Student: The target is an iron chaperone from Lactobacillaceae.
Target sequence, possibly one domain of the protein: MNAEILEYIDNISNAENRKKFKSIIDWTMTNYPKLDMRMAWNQPTFTDHGTFIVSYKSTIDHISVTSEVYTIQKFTKEIRNSGYKYGKMTYQIPYSENFDSKLLQTLIDFNISDKRDTTRFWRKNSDA
Starting nanobody, numbered sequentially along its chain: QVQLVESGGGLVQPGGSLRLSCAASGFTFISYIFYWVRQAPGKGPEWLSHMLQTTGFTKYTDSVKGRFTISRDNAKNTLYLQMNSLKPDDTAVYYCVADHLRTRSPDYWGQGTQVTVSS

This is the structural model for those sequences.
Amino acid sequence: MNAEILEYIDNISNAENRKKFKSIIDWTMTNYPKLDMRMAWNQPTFTDHGTFIVSYKSTIDHISVTSEVYTIQKFTKEIRNSGYKYGKMTYQIPYSENFDSKLLQTLIDFNISDKRDTTRFWRKNSDA
Amino acid sequence: QVQLVESGGGLVQPGGSLRLSCAASGFTFISYIFYWVRQAPGKGPEWLSHMLQTTGFTKYTDSVKGRFTISRDNAKNTLYLQMNSLKPDDTAVYYCVADHLRTRSPDYWGQGTQVTVSS
Repeated sequence: MNAEILEYIDNISNAENRKKFKSIIDWTMTNYPKLDMRMAWNQPTFTDHGTFIVSYKSTIDHISVTSEVYTIQKFTKEIRNSGYKYGKMTYQIPYSENFDSKLLQTLIDFNISDKRDTTRFWRKNSDA
Repeated sequence: QVQLVESGGGLVQPGGSLRLSCAASGFTFISYIFYWVRQAPGKGPEWLSHMLQTTGFTKYTDSVKGRFTISRDNAKNTLYLQMNSLKPDDTAVYYCVADHLRTRSPDYWGQGTQVTVSS
């Protein structure tokens, strides 16, 4: 884990939130060792062959999981079934709740496979 | 040892159908993502279709969408490609490729099966 990511985590002031945020980063690294990790848009971001896969942002009350519009749309039912709030490109894991690793695996696996031939960082909107 | 064996290729007339099979051994089938890839003479490889093993989600390249269908039988560790409305441009060697999408394990390729679409 690079120094910028460690600093991001260390700056999460609530100790339990810091621990939970670190756990989702560690889980992602452990389960997806092929992904490259870097800071992007002041967020821990995971990429595969230079294309965006997933990123995480800590807030006071939740972890925001960023994916692409296309991916959120494909899995709206699964996100709702987990009880998470979601927007156009994100869904929210409340710090008060258990982490749904099956949902996260579903989105990450989809992005890795769907973006195999993608040479751009983001999908084209026409692919949605 | 991981092995992939394609079968079901052959000569078929334009408009005909073939079903390709890919028998997999030496690993847990459900842990891998499988691709169908073809290579025509003088062309680079074309990644046609894949299926996510955990969700069953499928994707096709535009040139085969609506004509080809990927499927699997997990009990037999076998992947299938049903090819309908075949065209001369579909003539190629067809490969099954297995990749563990979460790790940096090497891709596993079969030896290929020839499909020839000709009058």
Structures and outcomes here are all computed rather than measured, so experiments might disagree with them.
With the starting nanobody as the template, what does L52F + K59R do? Both positions are in CDR2.

Tutor: This variant is predicted to impair binding, so the template stays. In the template, the binder's Leu52 packs against target Asp109, Phe110 and Ser113, while its Lys59 forms a salt bridge with target Asp114 and a hydrogen bond to that residue's backbone. The model gives no reliable placement for the variant, so its new contacts can't be read. Arginine keeps lysine's positive charge but is bulkier, which may disturb a snug pairing. The two substitutions can't be separated here.

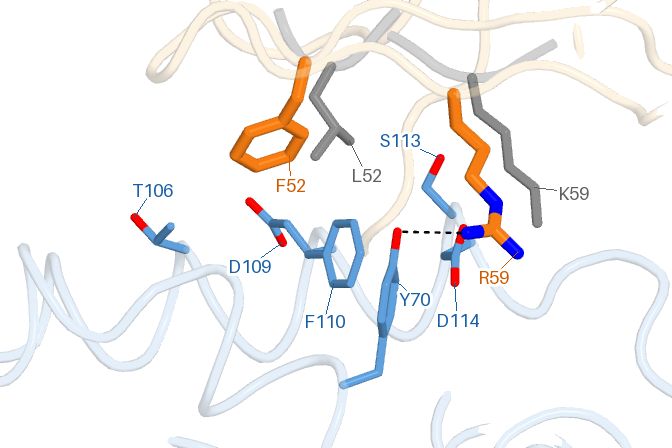
Close-up of L52F + K59R, with the old side chains in gray, the new ones in orange, and target residues including Asp109, Phe110 and Asp114 in blue. Dashes in these pictures mark polar contacts in a single prediction; the text follows the consensus of the predictions, so the two can differ.

Student: Next is T55I + F57Y, also in CDR2.

Tutor: Binding is predicted to improve, and both substitutions carry forward into the template. Thr55 makes only slight contact with target Thr106; Ile55 packs against Thr106 and Phe75. Tyr57 keeps Phe57's packing on target Lys74 and Phe110 and adds a hydrogen bond to Asp114. A likely reason is that tyrosine stays aromatic while bringing a polar hydroxyl. In CDR3, Asp99 and Asp107 also gain salt bridges with target Arg116, and His100 gains a backbone hydrogen bond to Lys34. The pair was tried together, so neither substitution earns sole credit.

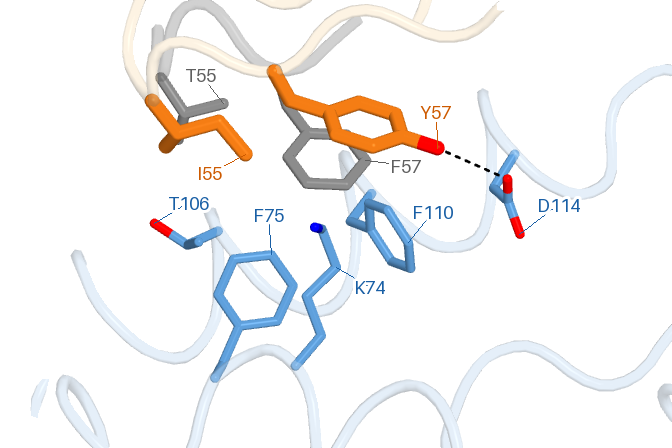
Close-up of T55I + F57Y beside target residues Lys74, Phe75, Thr106, Phe110 and Asp114.

Student: On that new template, what about L52F in CDR2 with R102T in CDR3?

Tutor: The variant is expected to reduce affinity greatly, and the template is unchanged. Arg102 packs on target Tyr32, forms a salt bridge with Asp109 and shares a backbone-to-backbone hydrogen bond with Lys34. Leu52 now packs on Phe110 and Ser113. How the variant would sit is too uncertain to describe, but threonine has no charge with which to replace arginine's salt bridge, which may explain much of the drop.

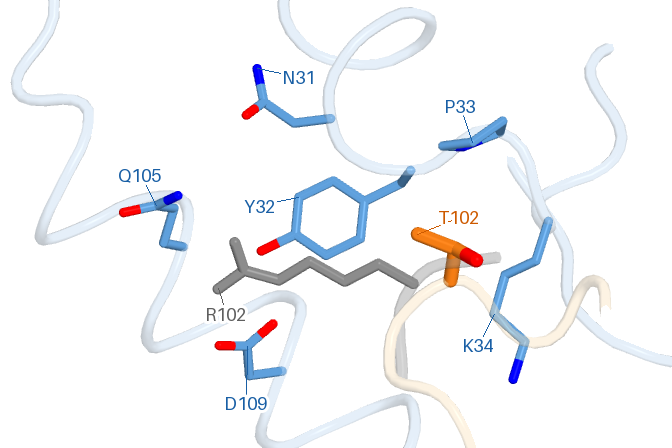
Close-up of R102T, the variant laid onto the earlier design's pose, with target residues including Tyr32, Lys34 and Asp109.

Student: And K59R with D99W, the latter in CDR3?

Tutor: Binding is predicted to be strongly impaired, so neither is kept. Lys59 holds target Asp114 through a salt bridge and a hydrogen bond to its backbone; Asp99 pairs with target Arg116. No dependable pose emerges for the variant. Tryptophan is uncharged, so the salt bridge to Arg116 is probably lost, though K59R may contribute as well.

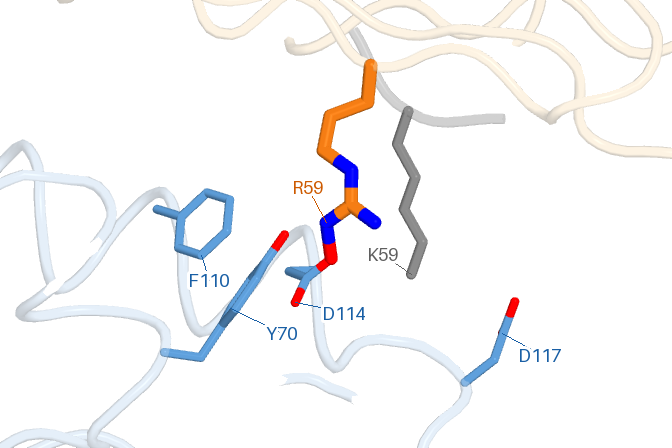
Close-up of K59R near target residues Tyr70, Phe110, Asp114 and Asp117.

Student: L52F + K59R was tried on the starting nanobody. What happens on the current template?

Tutor: It is expected to reduce affinity by a large margin, and the template stands. Leu52's packing on target Phe110 and Ser113 is at stake, as are Lys59's two interactions with Asp114. The variant's position again can't be trusted in detail. Arginine's extra size may suit the Asp114 site poorly, but the pairing with L52F leaves that unproven.

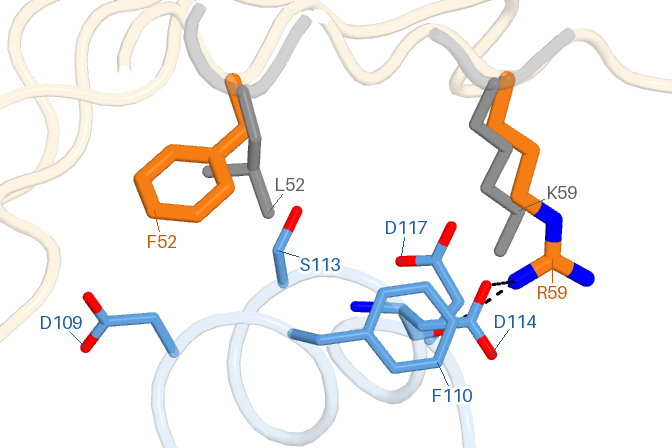
Close-up of L52F + K59R on the later template, with target residues including Asp109, Phe110 and Asp114.

Student: What about D99N + D107E, two CDR3 positions that both pair with target Arg116?

Tutor: This variant is predicted to impair binding, and the template is retained. Neither Asn99 nor Glu107 keeps a steady contact with the target. Asparagine lacks aspartate's charge, a plausible reason for losing its salt bridge; Glu107 keeps the charge, yet its bridge goes too. Leu52's packing on Phe110, Ile55's on Phe75 and His100's backbone hydrogen bond to Lys34 also disappear. New contacts, including a salt bridge from Arg104 to target Asp48, don't make up for this in the prediction.

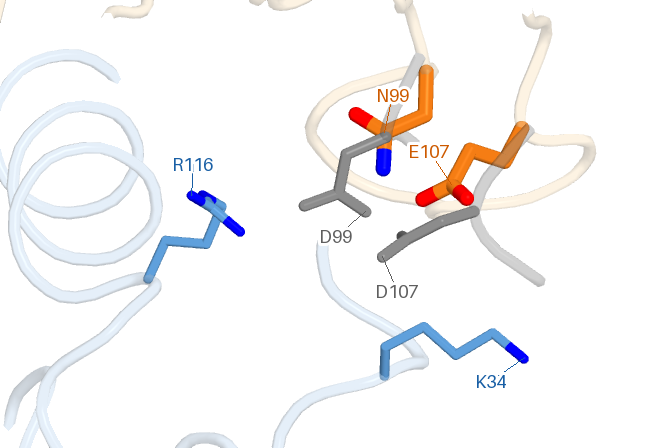
Close-up of D99N + D107E beside target residues Lys34 and Arg116.

Student: Then K59R in CDR2 with R102T in CDR3?

Tutor: Affinity is expected to fall sharply, and the template does not change. The substitutions touch two salt bridges: Lys59 with target Asp114 and Arg102 with target Asp109. The model can't place the variant convincingly. Thr102 cannot supply the positive charge that Asp109 pairs with, a likely part of the loss, but the separate shares are unknown.

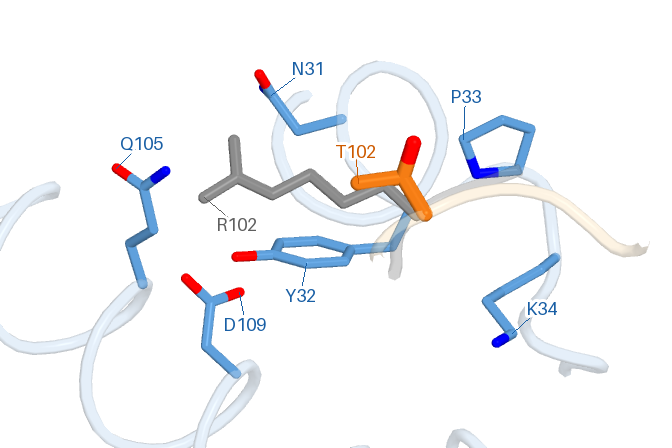
Close-up of R102T with target residues including Tyr32, Lys34 and Asp109.

Student: How does I55A + Y57V fare, back in CDR2?

Tutor: Much worse than the template: it is predicted to impair binding strongly. Ile55 packs on target Phe75 and Thr106, while Tyr57 packs on Lys74 and Phe110 and hydrogen-bonds to Asp114. The variant's contacts remain unresolved. Both replacements are smaller, and valine has neither an aromatic ring nor a hydroxyl, so lost coverage is a reasonable inference.

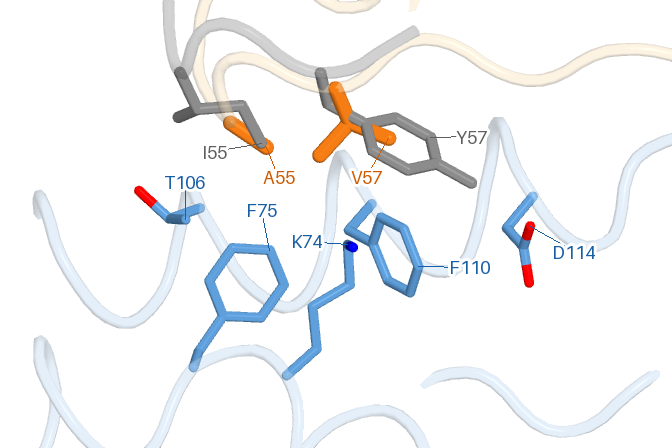
Close-up of I55A + Y57V with target residues Lys74, Phe75, Thr106, Phe110 and Asp114.

Student: And L52E in CDR2 with D107F in CDR3?

Tutor: The pair is expected to reduce affinity, so the template holds. Leu52 packs on target Phe110 and Ser113, and Asp107 bridges to Arg116. There is no trustworthy pose to compare. Glutamate would put a negative charge where a greasy side chain meets Phe110, which may be unfavorable; the effect of D107F can't be split off.

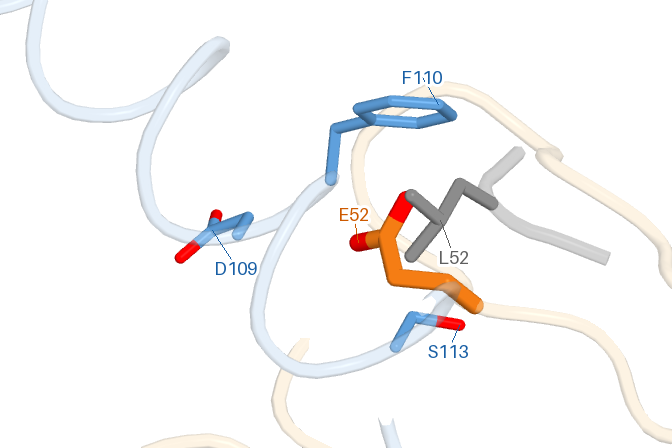
Close-up of L52E near target residues Asp109, Phe110 and Ser113.

Student: What of Y35W in CDR1 with Y57G in CDR2?

Tutor: Binding is predicted to suffer a large loss, and both are dropped. Tyr35 packs on target Arg116, and Tyr57 contacts Lys74, Phe110 and Asp114. The variant's arrangement is unclear. Glycine has no side chain to replace any of Tyr57's contacts, probably a substantial handicap, while the part played by Trp35 stays open.

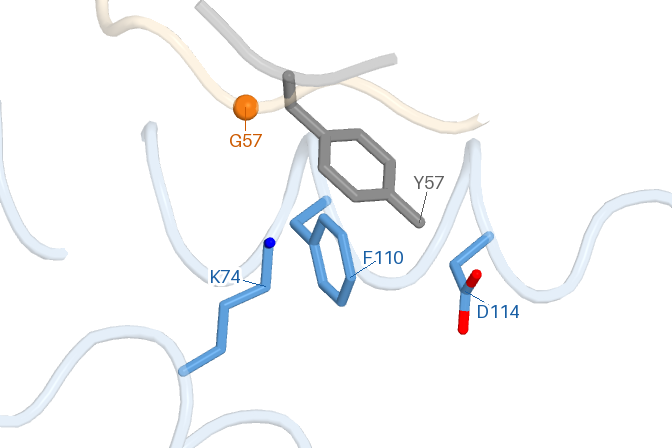
Close-up of Y57G beside target residues Lys74, Phe110 and Asp114.

Student: L101F + T103N are both in CDR3. What do they do?

Tutor: They are expected to reduce affinity severely, leaving the template as it was. Leu101 packs on target Asp109 and Ile112; Thr103 packs on Pro33. No settled model shows what replaces those contacts. Phenylalanine is larger than leucine and may not fit the same space, but T103N could matter equally.

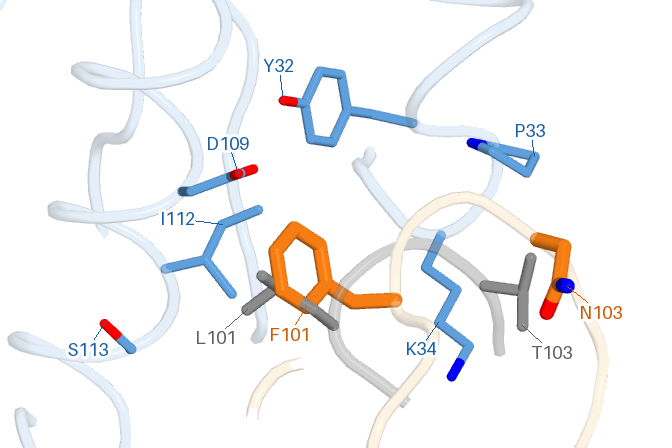
Close-up of L101F + T103N with target residues including Pro33, Asp109 and Ile112.

Student: And H100P + D107Q, also in CDR3?

Tutor: This variant is predicted to improve binding, and both substitutions join the template. The contacts don't explain why: Pro100 only grazes target Lys34, where His100 made a backbone hydrogen bond, and Gln107 has just a light touch on Arg116 in place of Asp107's salt bridge. Proline's rigidity might steady the loop, but that is an inference, and the two changes came together.

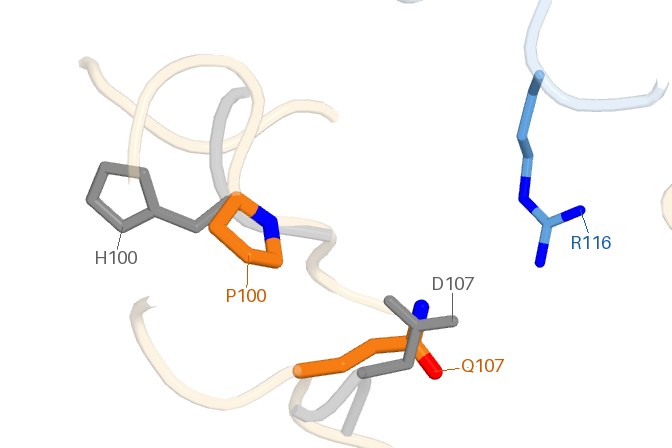
Close-up of H100P + D107Q beside target Arg116.

Student: On this updated template, what about L52F + T54P in CDR2?

Tutor: Affinity is expected to be enhanced, and both substitutions are carried forward. Leu52 packs on target Phe110 alone; Phe52 reaches Thr106, Asp109 and Phe110. Pro54 packs on Thr106, where Thr54 had no steady contact. The larger aromatic side chain probably covers more of the surface. Tyr35 also gains a hydrogen bond to Ser113's backbone, while His50 loses its hydrogen bond to Ser113. The gain belongs to the pair, since neither was tested alone.

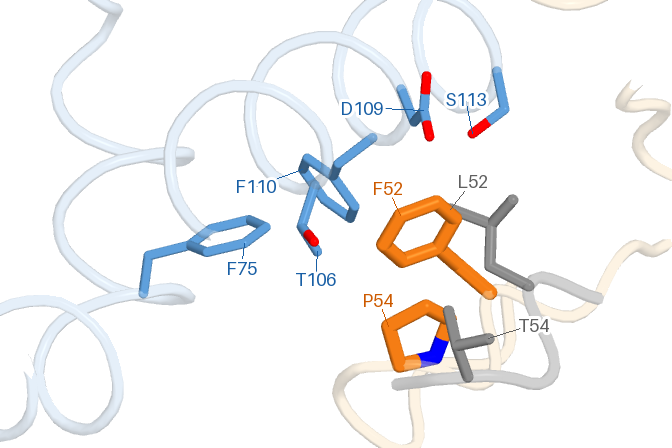
Close-up of L52F + T54P with target residues Phe75, Thr106, Asp109, Phe110 and Ser113.

Student: Now D99W + R102T, both in CDR3?

Tutor: The variant is predicted to impair binding heavily, so the template remains. Here the new contacts can be seen. Trp99 packs on target Ile112 and Arg116 but gives up Asp99's salt bridge with Arg116. Thr102 merely brushes Gln105, whereas Arg102 packs on Tyr32 and Gln105 and bridges to Asp109. Losing two charge pairs is the likely reason; the added packing doesn't compensate.

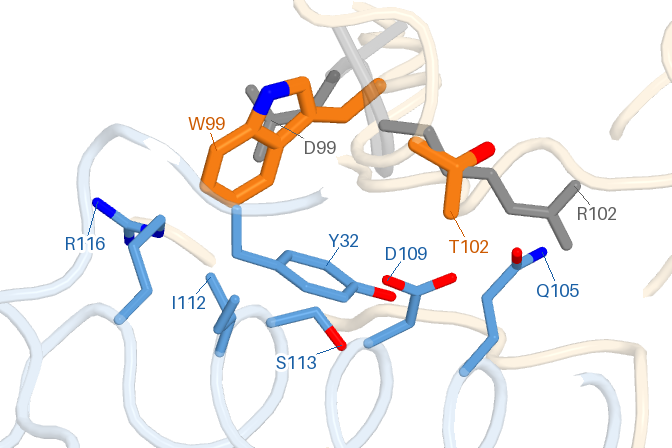
Close-up of D99W + R102T, the old binder laid onto the new pose, with target residues including Gln105, Asp109 and Arg116.

Student: Does K59R + R102T behave differently on this template?

Tutor: No, it is again expected to reduce affinity by a wide margin. Lys59 still bridges to target Asp114, and Arg102 to Asp109. The variant can't be positioned with confidence. As before, threonine's missing charge is a plausible cause, with K59R's share unresolved.

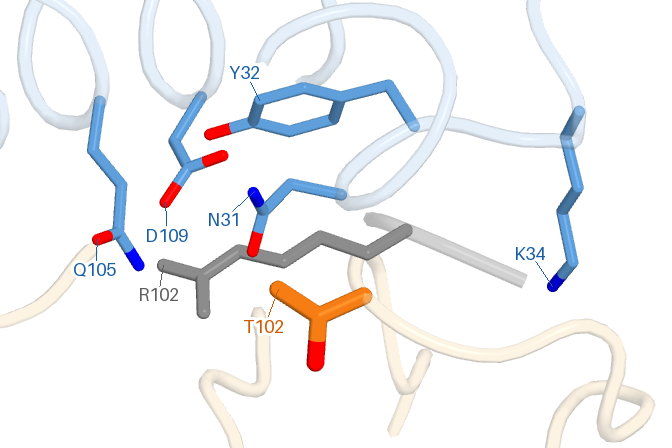
Close-up of R102T on the later template, with target residues including Tyr32, Gln105 and Asp109.

Student: What about R102T + R104K, both in CDR3?

Tutor: Binding is predicted to be much impaired, and neither is adopted. Besides Arg102's contacts, this touches Arg104, which packs on target Lys34 and hydrogen-bonds to Pro33's backbone. The variant's own contacts can't be judged. Lys104 keeps a positive charge but Thr102 does not, so the lost pairing with Asp109 may again weigh most.

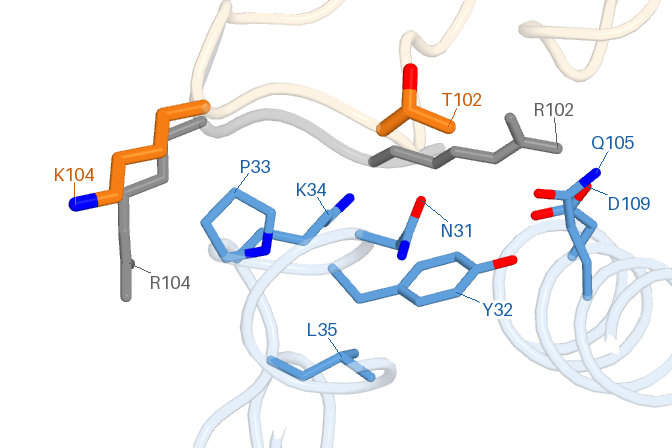
Close-up of R102T + R104K, the variant laid onto the earlier design's pose, with target residues including Pro33, Lys34 and Asp109.

Student: And F29S in CDR1 with R102T?

Tutor: A large reduction in affinity is expected, and the template is kept. Phe29 has no steady contact with the target, whereas Arg102 has its packing and salt bridge. The variant's pose is too doubtful to interpret. The loss of Arg102's charge is the simpler explanation, though Ser29 could have an indirect effect.

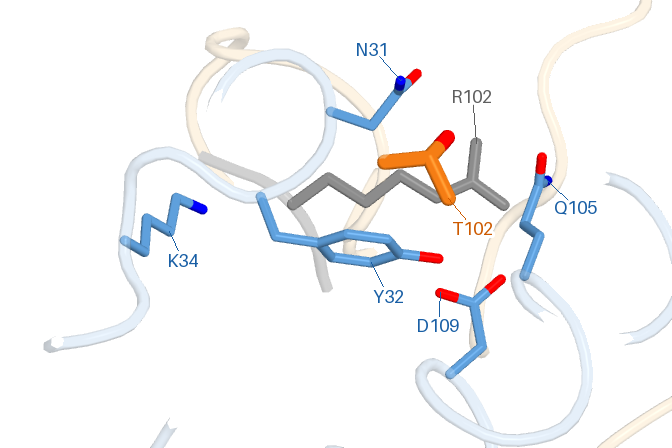
Close-up of R102T with target residues including Tyr32, Gln105 and Asp109.

Student: Which design is the best overall, then?

Tutor: The template carrying L52F, T54P, T55I, F57Y, H100P and D107Q. It is predicted to bind far better than the starting nanobody, with moderate confidence in its interface.
Best design: QVQLVESGGGLVQPGGSLRLSCAASGFTFISYIFYWVRQAPGKGPEWLSHMFQPIGYTKYTDSVKGRFTISRDNAKNTLYLQMNSLKPDDTAVYYCVADPLRTRSPQYWGQGTQVTVSS

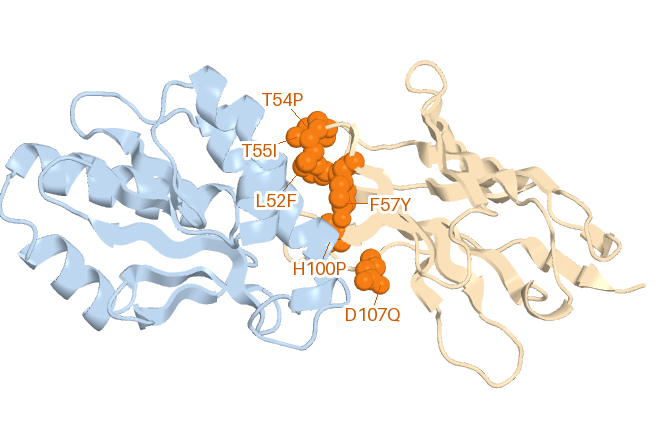
The whole final complex, with the target in pale blue, the binder in pale orange, and the side chains that differ from the start as orange spheres.

Student: What does this target want from a binder?

Tutor: The predictions favor matching charges around a greasy center. Keep Arg102 for target Asp109: every variant with R102T fares far worse, whatever its partner. Keep Lys59 for Asp114; K59R never helps, though it was never tried alone. Asp99 suits Arg116, and neither Asn nor Trp is favored there. Asp107's charge, by contrast, seems dispensable, since Gln107 is in the best design.

In CDR2, position 57 wants an aromatic side chain with a hydroxyl: Tyr is favored, while Val and Gly appear in much weaker variants. Position 55 favors greasy Ile over small Ala, again judged only in pairs. At position 52, Phe works alongside Pro54 against Thr106, Asp109 and Phe110, but not in the earlier pairings with K59R or R102T; avoid Glu. Leu101 and Thr103 are best left alone, as is Tyr35, though which substitution did the harm in those pairs is unknown. Pro100 is favored only together with Gln107, for reasons the contacts leave open.